Interviewer: The target is a proline hydroxylase from Alphaproteobacteria, possibly one domain of it. What are the two starting sequences?

Designer: The target chain is MANARKEEYAAADPFPHVVIDDFLSPAQVDEILADFPPSDASFWTNYHHPTTIKQDTTPDMLAEMRLPPSIRNWMWQLNSVPILAFLTTLTGIRGLLPDPYLFGGSLHQIPPGGLLKIHADFNFHQLTGLRRRLNMLIYLNHDWAPSYGGDLELWDCEMTQCVQRIAPLAGRCVIFNTDATSYHGHPEPLRCPPDRTRKSIALYYYTIDPDHDPRGRIRNTTRRRRPGETY
The starting minibinder, our first reference, is MFNTLYYLFSNVQQYFKVIGEANPKLDKQLRFYRKEFDRIMEKFGKELSESSSDEEESKKILEEARIELMQIHIRLAKAYQEFNKK
Every structure and every binding outcome we discuss is a computed prediction; none of it comes from a laboratory measurement.

Interviewer: My supervisor asked me to check the first replacement, I74V. Is this mutant predicted to be a better binder than the reference?

Designer: I74 sits on the binder's helix 3. The reference has no settled predicted pose, so I can't say what I74 touches. As for the prediction: no, they're on par, and the reference stays. In the mutant's model, V74 makes no steady contact with the target. Valine is only slightly smaller than isoleucine and just as nonpolar, which probably explains why so little changes.

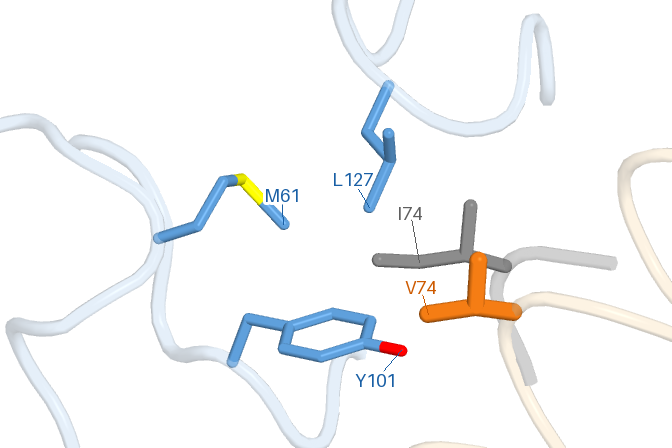
Close-up of I74V, with the old side chain in gray, the new one in orange and target residues M61, Y101 and L127 in blue. Throughout, dashed lines are the polar contacts of just the one model drawn; a bond that most other predictions lack is treated as absent in the text.

Interviewer: Next is a double mutant, L8Q/Y80F. Is predicted binding to the target preserved?

Designer: L8 is on helix 1 and Y80 on helix 3, and neither has contacts we can trust yet. Yes, binding is essentially preserved in the prediction, and the reference is unchanged. The mutant has no dependable pose either, so contacts can't explain the result. Y80F keeps the aromatic ring and drops only the hydroxyl, a mild change. L8Q swaps a nonpolar side chain for a polar one, and its separate effect is unknown.

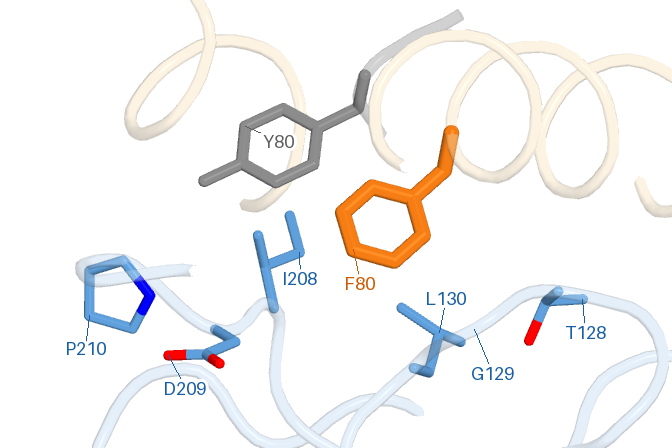
Close-up of Y80F, with target residues T128, G129, L130, I208, D209 and P210.

Interviewer: We would like to know whether Y80K, at that same helix 3 position, should be considered a downgrade from the reference.

Designer: Y80's contacts are still undefined in the reference. Yes, it's a predicted downgrade, a plain one, so the tyrosine stays. The new lysine has no reliable pose. My inference is that the position wants an aromatic ring: lysine removes it and adds a charge, while phenylalanine, tried alongside L8Q, kept it without a predicted loss.

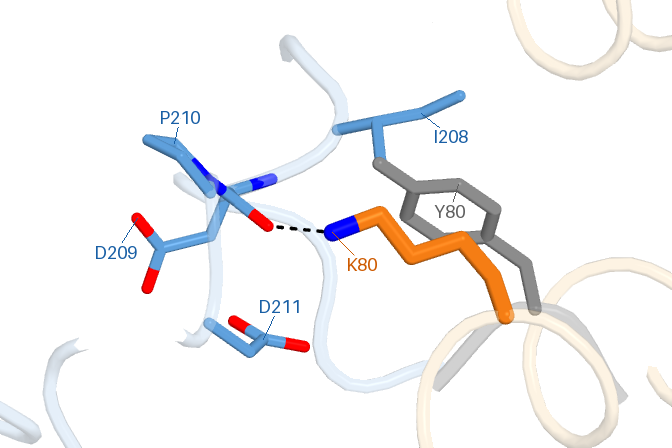
Close-up of Y80K, with target residues I208, D209, P210 and D211.

Interviewer: Does L69I/Q81W favour or disfavour binding to the target?

Designer: Both positions are on helix 3, and neither has an assignable contact in the reference. The prediction is that the pair does neither, so nothing is carried forward. With no confident pose for the mutant, the contacts don't say why. L69I merely reshapes a nonpolar side chain, whereas Q81W brings in a large aromatic one, and the two effects can't be separated.

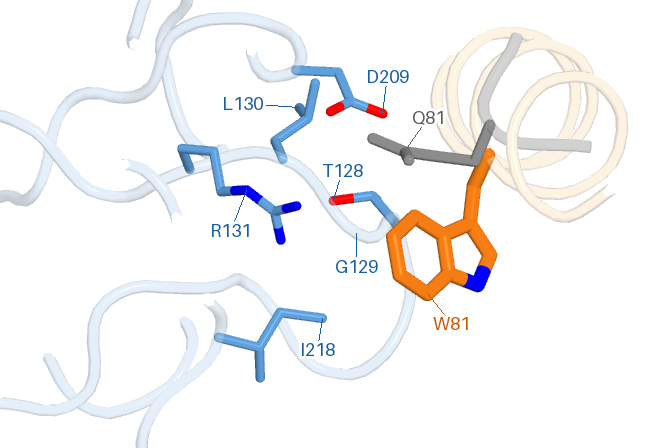
Close-up of Q81W, with target residues T128, G129, L130, R131, D209 and I218.

Interviewer: Compared with the reference, does R66K/R75K improve predicted binding?

Designer: These are two helix 3 arginines, again without defined contacts. No, predicted binding is on a par, and the reference remains. Both replacements keep the positive charge, which may be why the pair looks neutral. Without a trustworthy pose, though, this says little about what either arginine does at the interface.

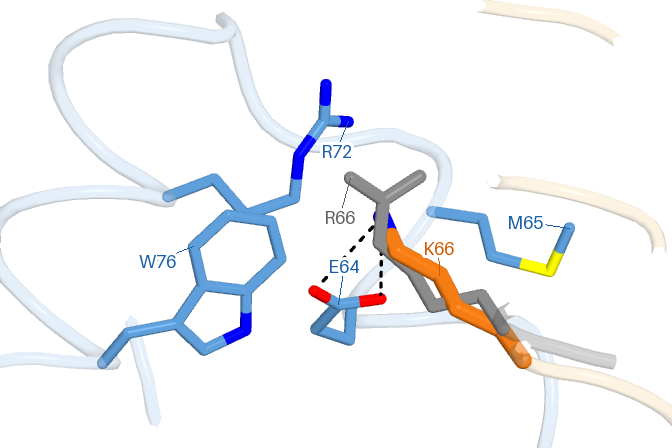
Close-up of R66K, with target residues E64, M65, R72 and W76.

Interviewer: Now T4H/Q81R. Is this mutant predicted to be a better binder than the reference?

Designer: T4 is on helix 1 and Q81 on helix 3, both with contacts unknown. Yes, it's the better binder by prediction, and it becomes the new reference. A confident pose now appears. H4 hydrogen-bonds to the target's E64 and packs against E64, R72 and W76. The side chain of R81 hydrogen-bonds to the backbone of T128, although it also lies near R131, which carries the same charge. Histidine offers both a ring and polar nitrogens, which plausibly suits a site with an acid and a tryptophan. The two replacements arrive together, so neither can claim the gain.

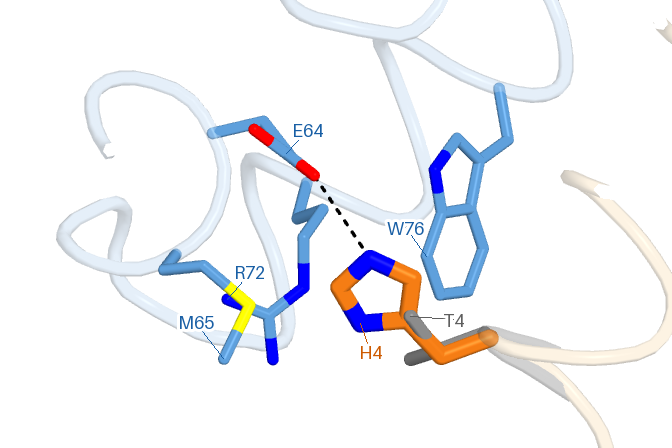
Close-up of T4H, with the older binder laid onto the mutant's pose and target residues E64, M65, R72 and W76.

Interviewer: With a pose in hand, R66K comes up again, this time alone. Is predicted binding preserved?

Designer: In the reference, R66 forms a salt bridge with E64, hydrogen-bonds to the backbone of M61, and packs on E64, M65 and Y101. No, predicted binding is reduced, and the arginine stays. K66 keeps the salt bridge, the hydrogen bond and the packing on M65 and Y101, but no longer packs on E64. Charge alone therefore seems insufficient; arginine's larger head group may simply fill the site better.

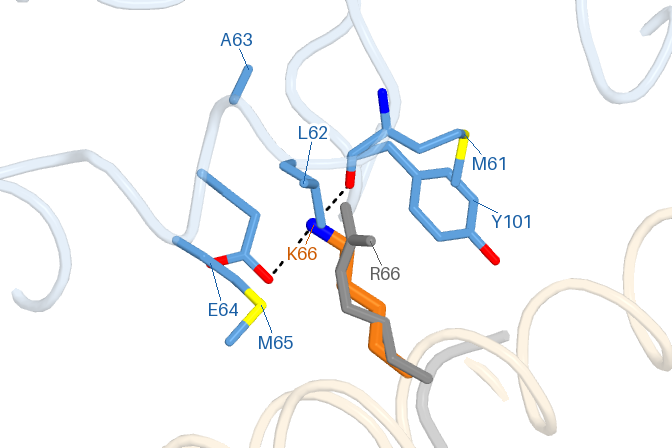
Close-up of R66K, with target residues M61, L62, A63, E64, M65 and Y101.

Interviewer: Should H4N/K85Q be considered a downgrade from the reference?

Designer: H4 has the E64 hydrogen bond and the packing on E64, R72 and W76. K85, on helix 3, only grazes R215. Yes, a downgrade is predicted, and the mutant is set aside. It has no confident pose, so its contacts can't be listed. Asparagine is polar but lacks histidine's ring, which may weaken the fit beside W76. Still, K85Q changes at the same time, so the loss isn't pinned on position 4.

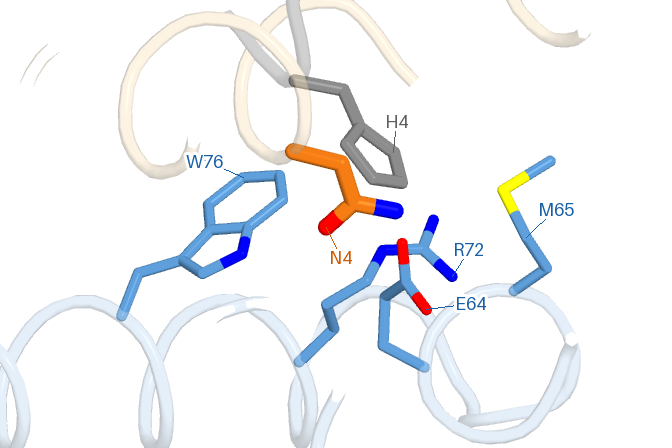
Close-up of H4N, with the mutant laid onto the reference's pose and target residues E64, M65, R72 and W76.

Interviewer: Does L62N favour or disfavour binding?

Designer: L62 is on helix 3 and packs on the target's M65. The replacement is predicted to disfavour binding, and by a large margin, so leucine stays. The confident pose disappears as well. The likely reason is polarity: asparagine is a poor substitute for a nonpolar side chain resting against methionine.

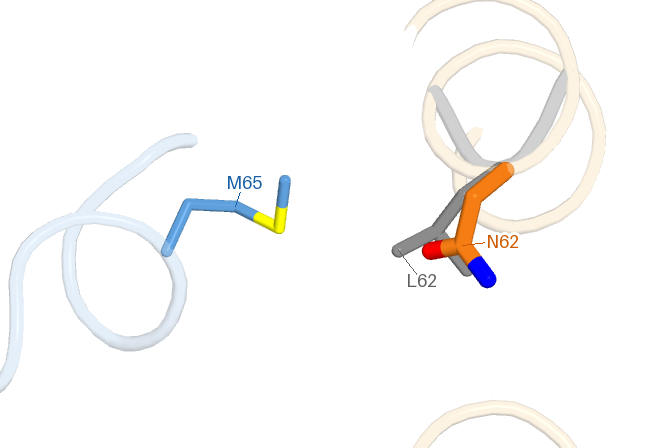
Close-up of L62N, with the mutant laid onto the reference's pose and target residue M65.

Interviewer: And A22L? Has predicted binding improved over the reference?

Designer: A22 is on helix 1 and has no steady contact with the target. Yes, predicted binding has improved, and A22L joins the reference. L22 itself only just reaches I208. Elsewhere, L8 gains packing on Y101, while Y7 loses a hydrogen bond to N79, Q14 its packing on L97 and V18 its packing on I208. That tally doesn't explain the gain. Leucine's extra nonpolar bulk near I208 could help, but that is a tentative reading.

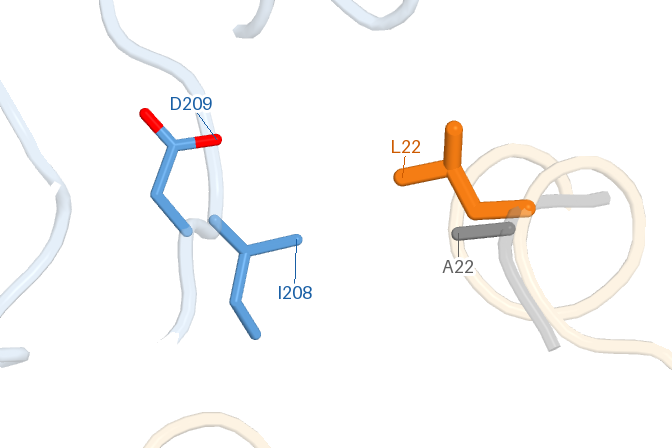
Close-up of A22L, with target residues I208 and D209.

Interviewer: My supervisor also asks about K59F. Is it predicted to be a better binder than the reference?

Designer: K59 is on helix 3 and makes no steady contact with the target. No, it's predicted to be a much poorer binder, and lysine is kept. F59 does pack on M65, and Y7 regains its hydrogen bond to N79. In exchange, L8 loses Y101 and A77 loses T128. One added contact evidently doesn't guarantee a gain; swapping a charged side chain for a bulky nonpolar one may cost more here than M65 repays.

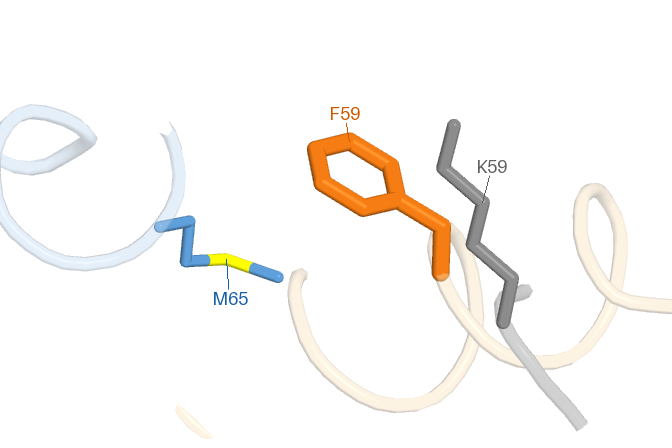
Close-up of K59F, with target residue M65.

Interviewer: A77I is next. Is predicted binding preserved?

Designer: A77, on helix 3, packs on T128. Binding is preserved and improved in the prediction, so A77I is carried forward. I77 still packs on T128 and now also reaches L130 and I208. On helix 1, L8 gains packing on W76 and N11 a hydrogen bond to N79, though Y7 loses its packing on P100. The simplest inference is size: isoleucine offers far more nonpolar surface than alanine to the target's L130 and I208.

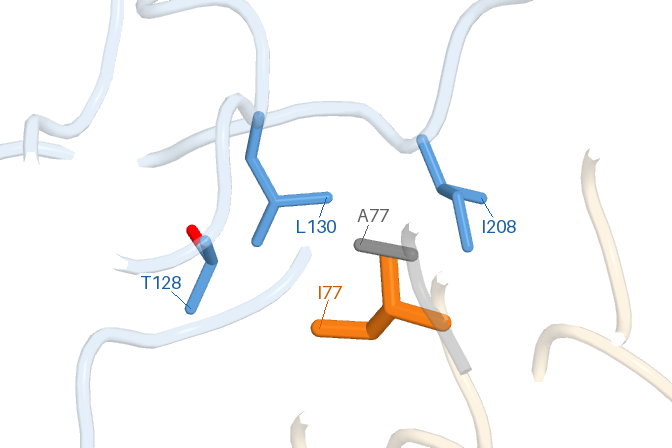
Close-up of A77I, with target residues T128, L130 and I208.

Interviewer: Should E63Q/R66M be considered a downgrade from this reference?

Designer: E63 only brushes M65. R66 has its salt bridge with E64, its hydrogen bond to the backbone of M61, and packing on E64 and M65. Yes, a downgrade is predicted, and a large one, so both original residues stay. Q63 packs on L62 and M65, and M66 on M65 and Y101, but the salt bridge and the M61 hydrogen bond are gone. L8 also loses W76, P100 and Y101. Uncharged methionine can't pair with E64, a probable part of the loss, though E63Q may contribute too.

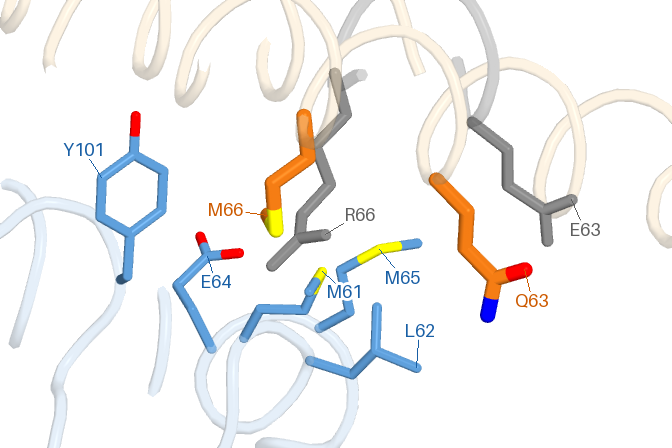
Close-up of R66M and E63Q, with target residues M61, L62, E64, M65 and Y101.

Interviewer: Does M70F/K85R favour or disfavour binding?

Designer: M70, on helix 3, packs on M61 and Y101; K85 has no steady contact. The pair is predicted to disfavour binding, so the reference holds. F70 keeps both of M70's partners, adds L127 and T128, and makes a backbone hydrogen bond to Y101. R85 still touches nothing steadily. Meanwhile L8 loses W76, P100 and Y101. The larger phenylalanine may gain locally at the expense of helix 1, but this mutant alone can't separate the two replacements.

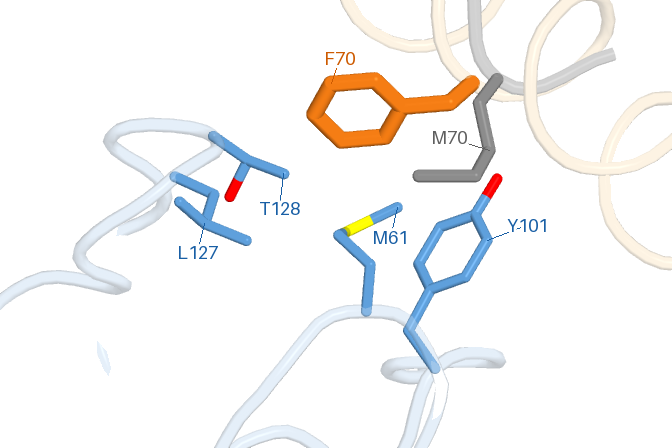
Close-up of M70F, with target residues M61, Y101, L127 and T128.

Interviewer: R66K returns, now on the current reference. Has predicted binding improved?

Designer: R66 still has the E64 salt bridge, the M61 backbone hydrogen bond, and packing on E64 and M65. No, predicted binding has declined, this time by a large margin, and arginine stays. K66 again keeps the salt bridge and hydrogen bond and packs on M65 and Y101, but not on E64. L8 loses all three of its partners. As before, matching the charge doesn't appear to replace arginine's larger head group.

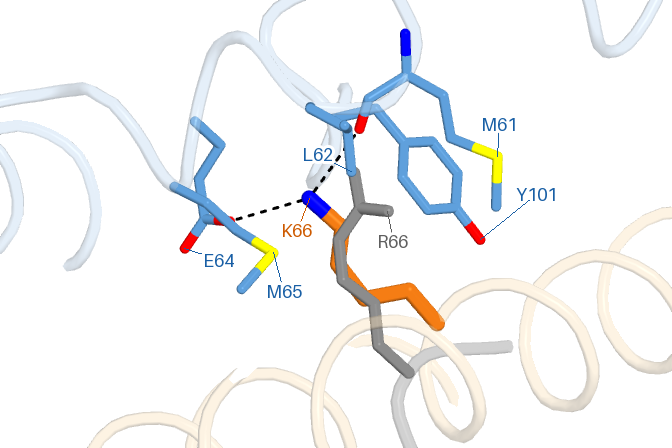
Close-up of R66K on the current reference, with target residues M61, L62, E64, M65 and Y101.

Interviewer: What about M70F by itself? Is that predicted to be a better binder than the reference?

Designer: M70 packs on M61 and Y101, as before. No, it's a poorer binder by prediction, and methionine stays. F70 again adds L127 and T128, and L8 again loses W76, P100 and Y101. This isolates the replacement: phenylalanine is enough for a predicted decline without K85R. Its bulk is the likely problem, since the added contacts don't compensate.

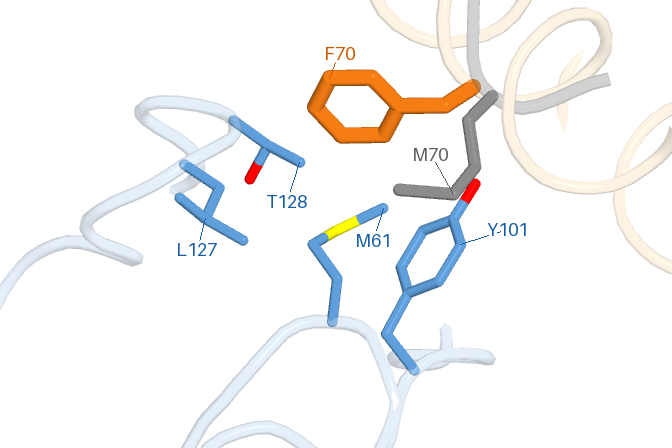
Close-up of M70F alone, with target residues M61, Y101, L127 and T128.

Interviewer: And N11I? Is predicted binding preserved?

Designer: N11, on helix 1, hydrogen-bonds to N79 and packs on P98 and P100. No, it's reduced in the prediction, so asparagine stays. I11 keeps both prolines but cannot make the hydrogen bond, because its side chain is purely hydrocarbon. Y7 picks up a hydrogen bond to N79, yet L8 loses W76, P100 and Y101. Losing polarity at position 11 is the plausible cause.

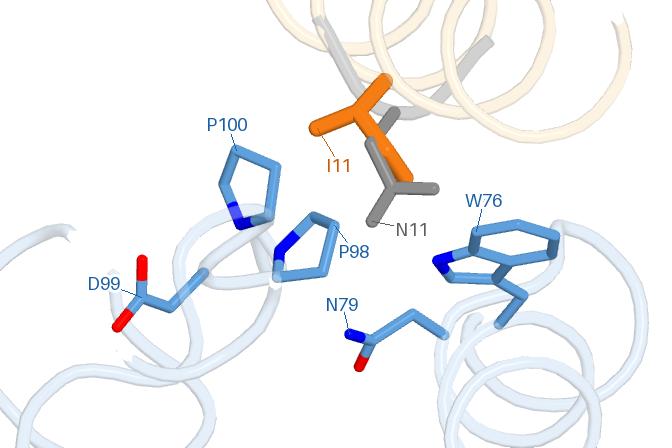
Close-up of N11I, with target residues W76, N79, P98, D99 and P100.

Interviewer: So which design stands as the overall best?

Designer: The reference carrying T4H/Q81R, A22L and A77I. It is predicted to be far better than the start, with a confident pose. Its sequence is MFNHLYYLFSNVQQYFKVIGELNPKLDKQLRFYRKEFDRIMEKFGKELSESSSDEEESKKILEEARIELMQIHIRLIKAYREFNKK

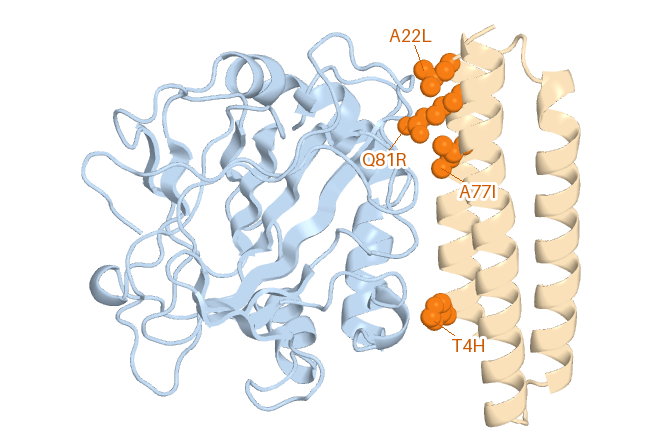
The whole final complex, with the target in pale blue, the binder in pale orange and the side chains that differ from the start as orange spheres.

Interviewer: What, then, does this target want from a binder?

Designer: The predictions favor two helices sharing the work. On helix 1, L8 packs on W76, P100 and Y101, and Y15 and V18 also cover nonpolar loop residues. Position 11 favors a polar side chain that can reach N79 while resting on the prolines. Position 4 seems to suit histidine, beside E64 and W76, though it was only ever changed together with another residue.

On helix 3, position 66 favors arginine specifically: lysine alone loses twice once there is a pose to judge. Position 70 favors methionine over phenylalanine, and position 77 a branched nonpolar side chain facing T128, L130 and I208. Position 80 favors an aromatic ring over lysine. R81 hydrogen-bonds to the backbone of T128 and G129, but its own share of the gain is untested.

The predictions advise against a polar residue at 62, a bulky ring at 59, and judging any replacement by its new contacts alone. Several losing mutants gained contacts locally while L8 lost its own.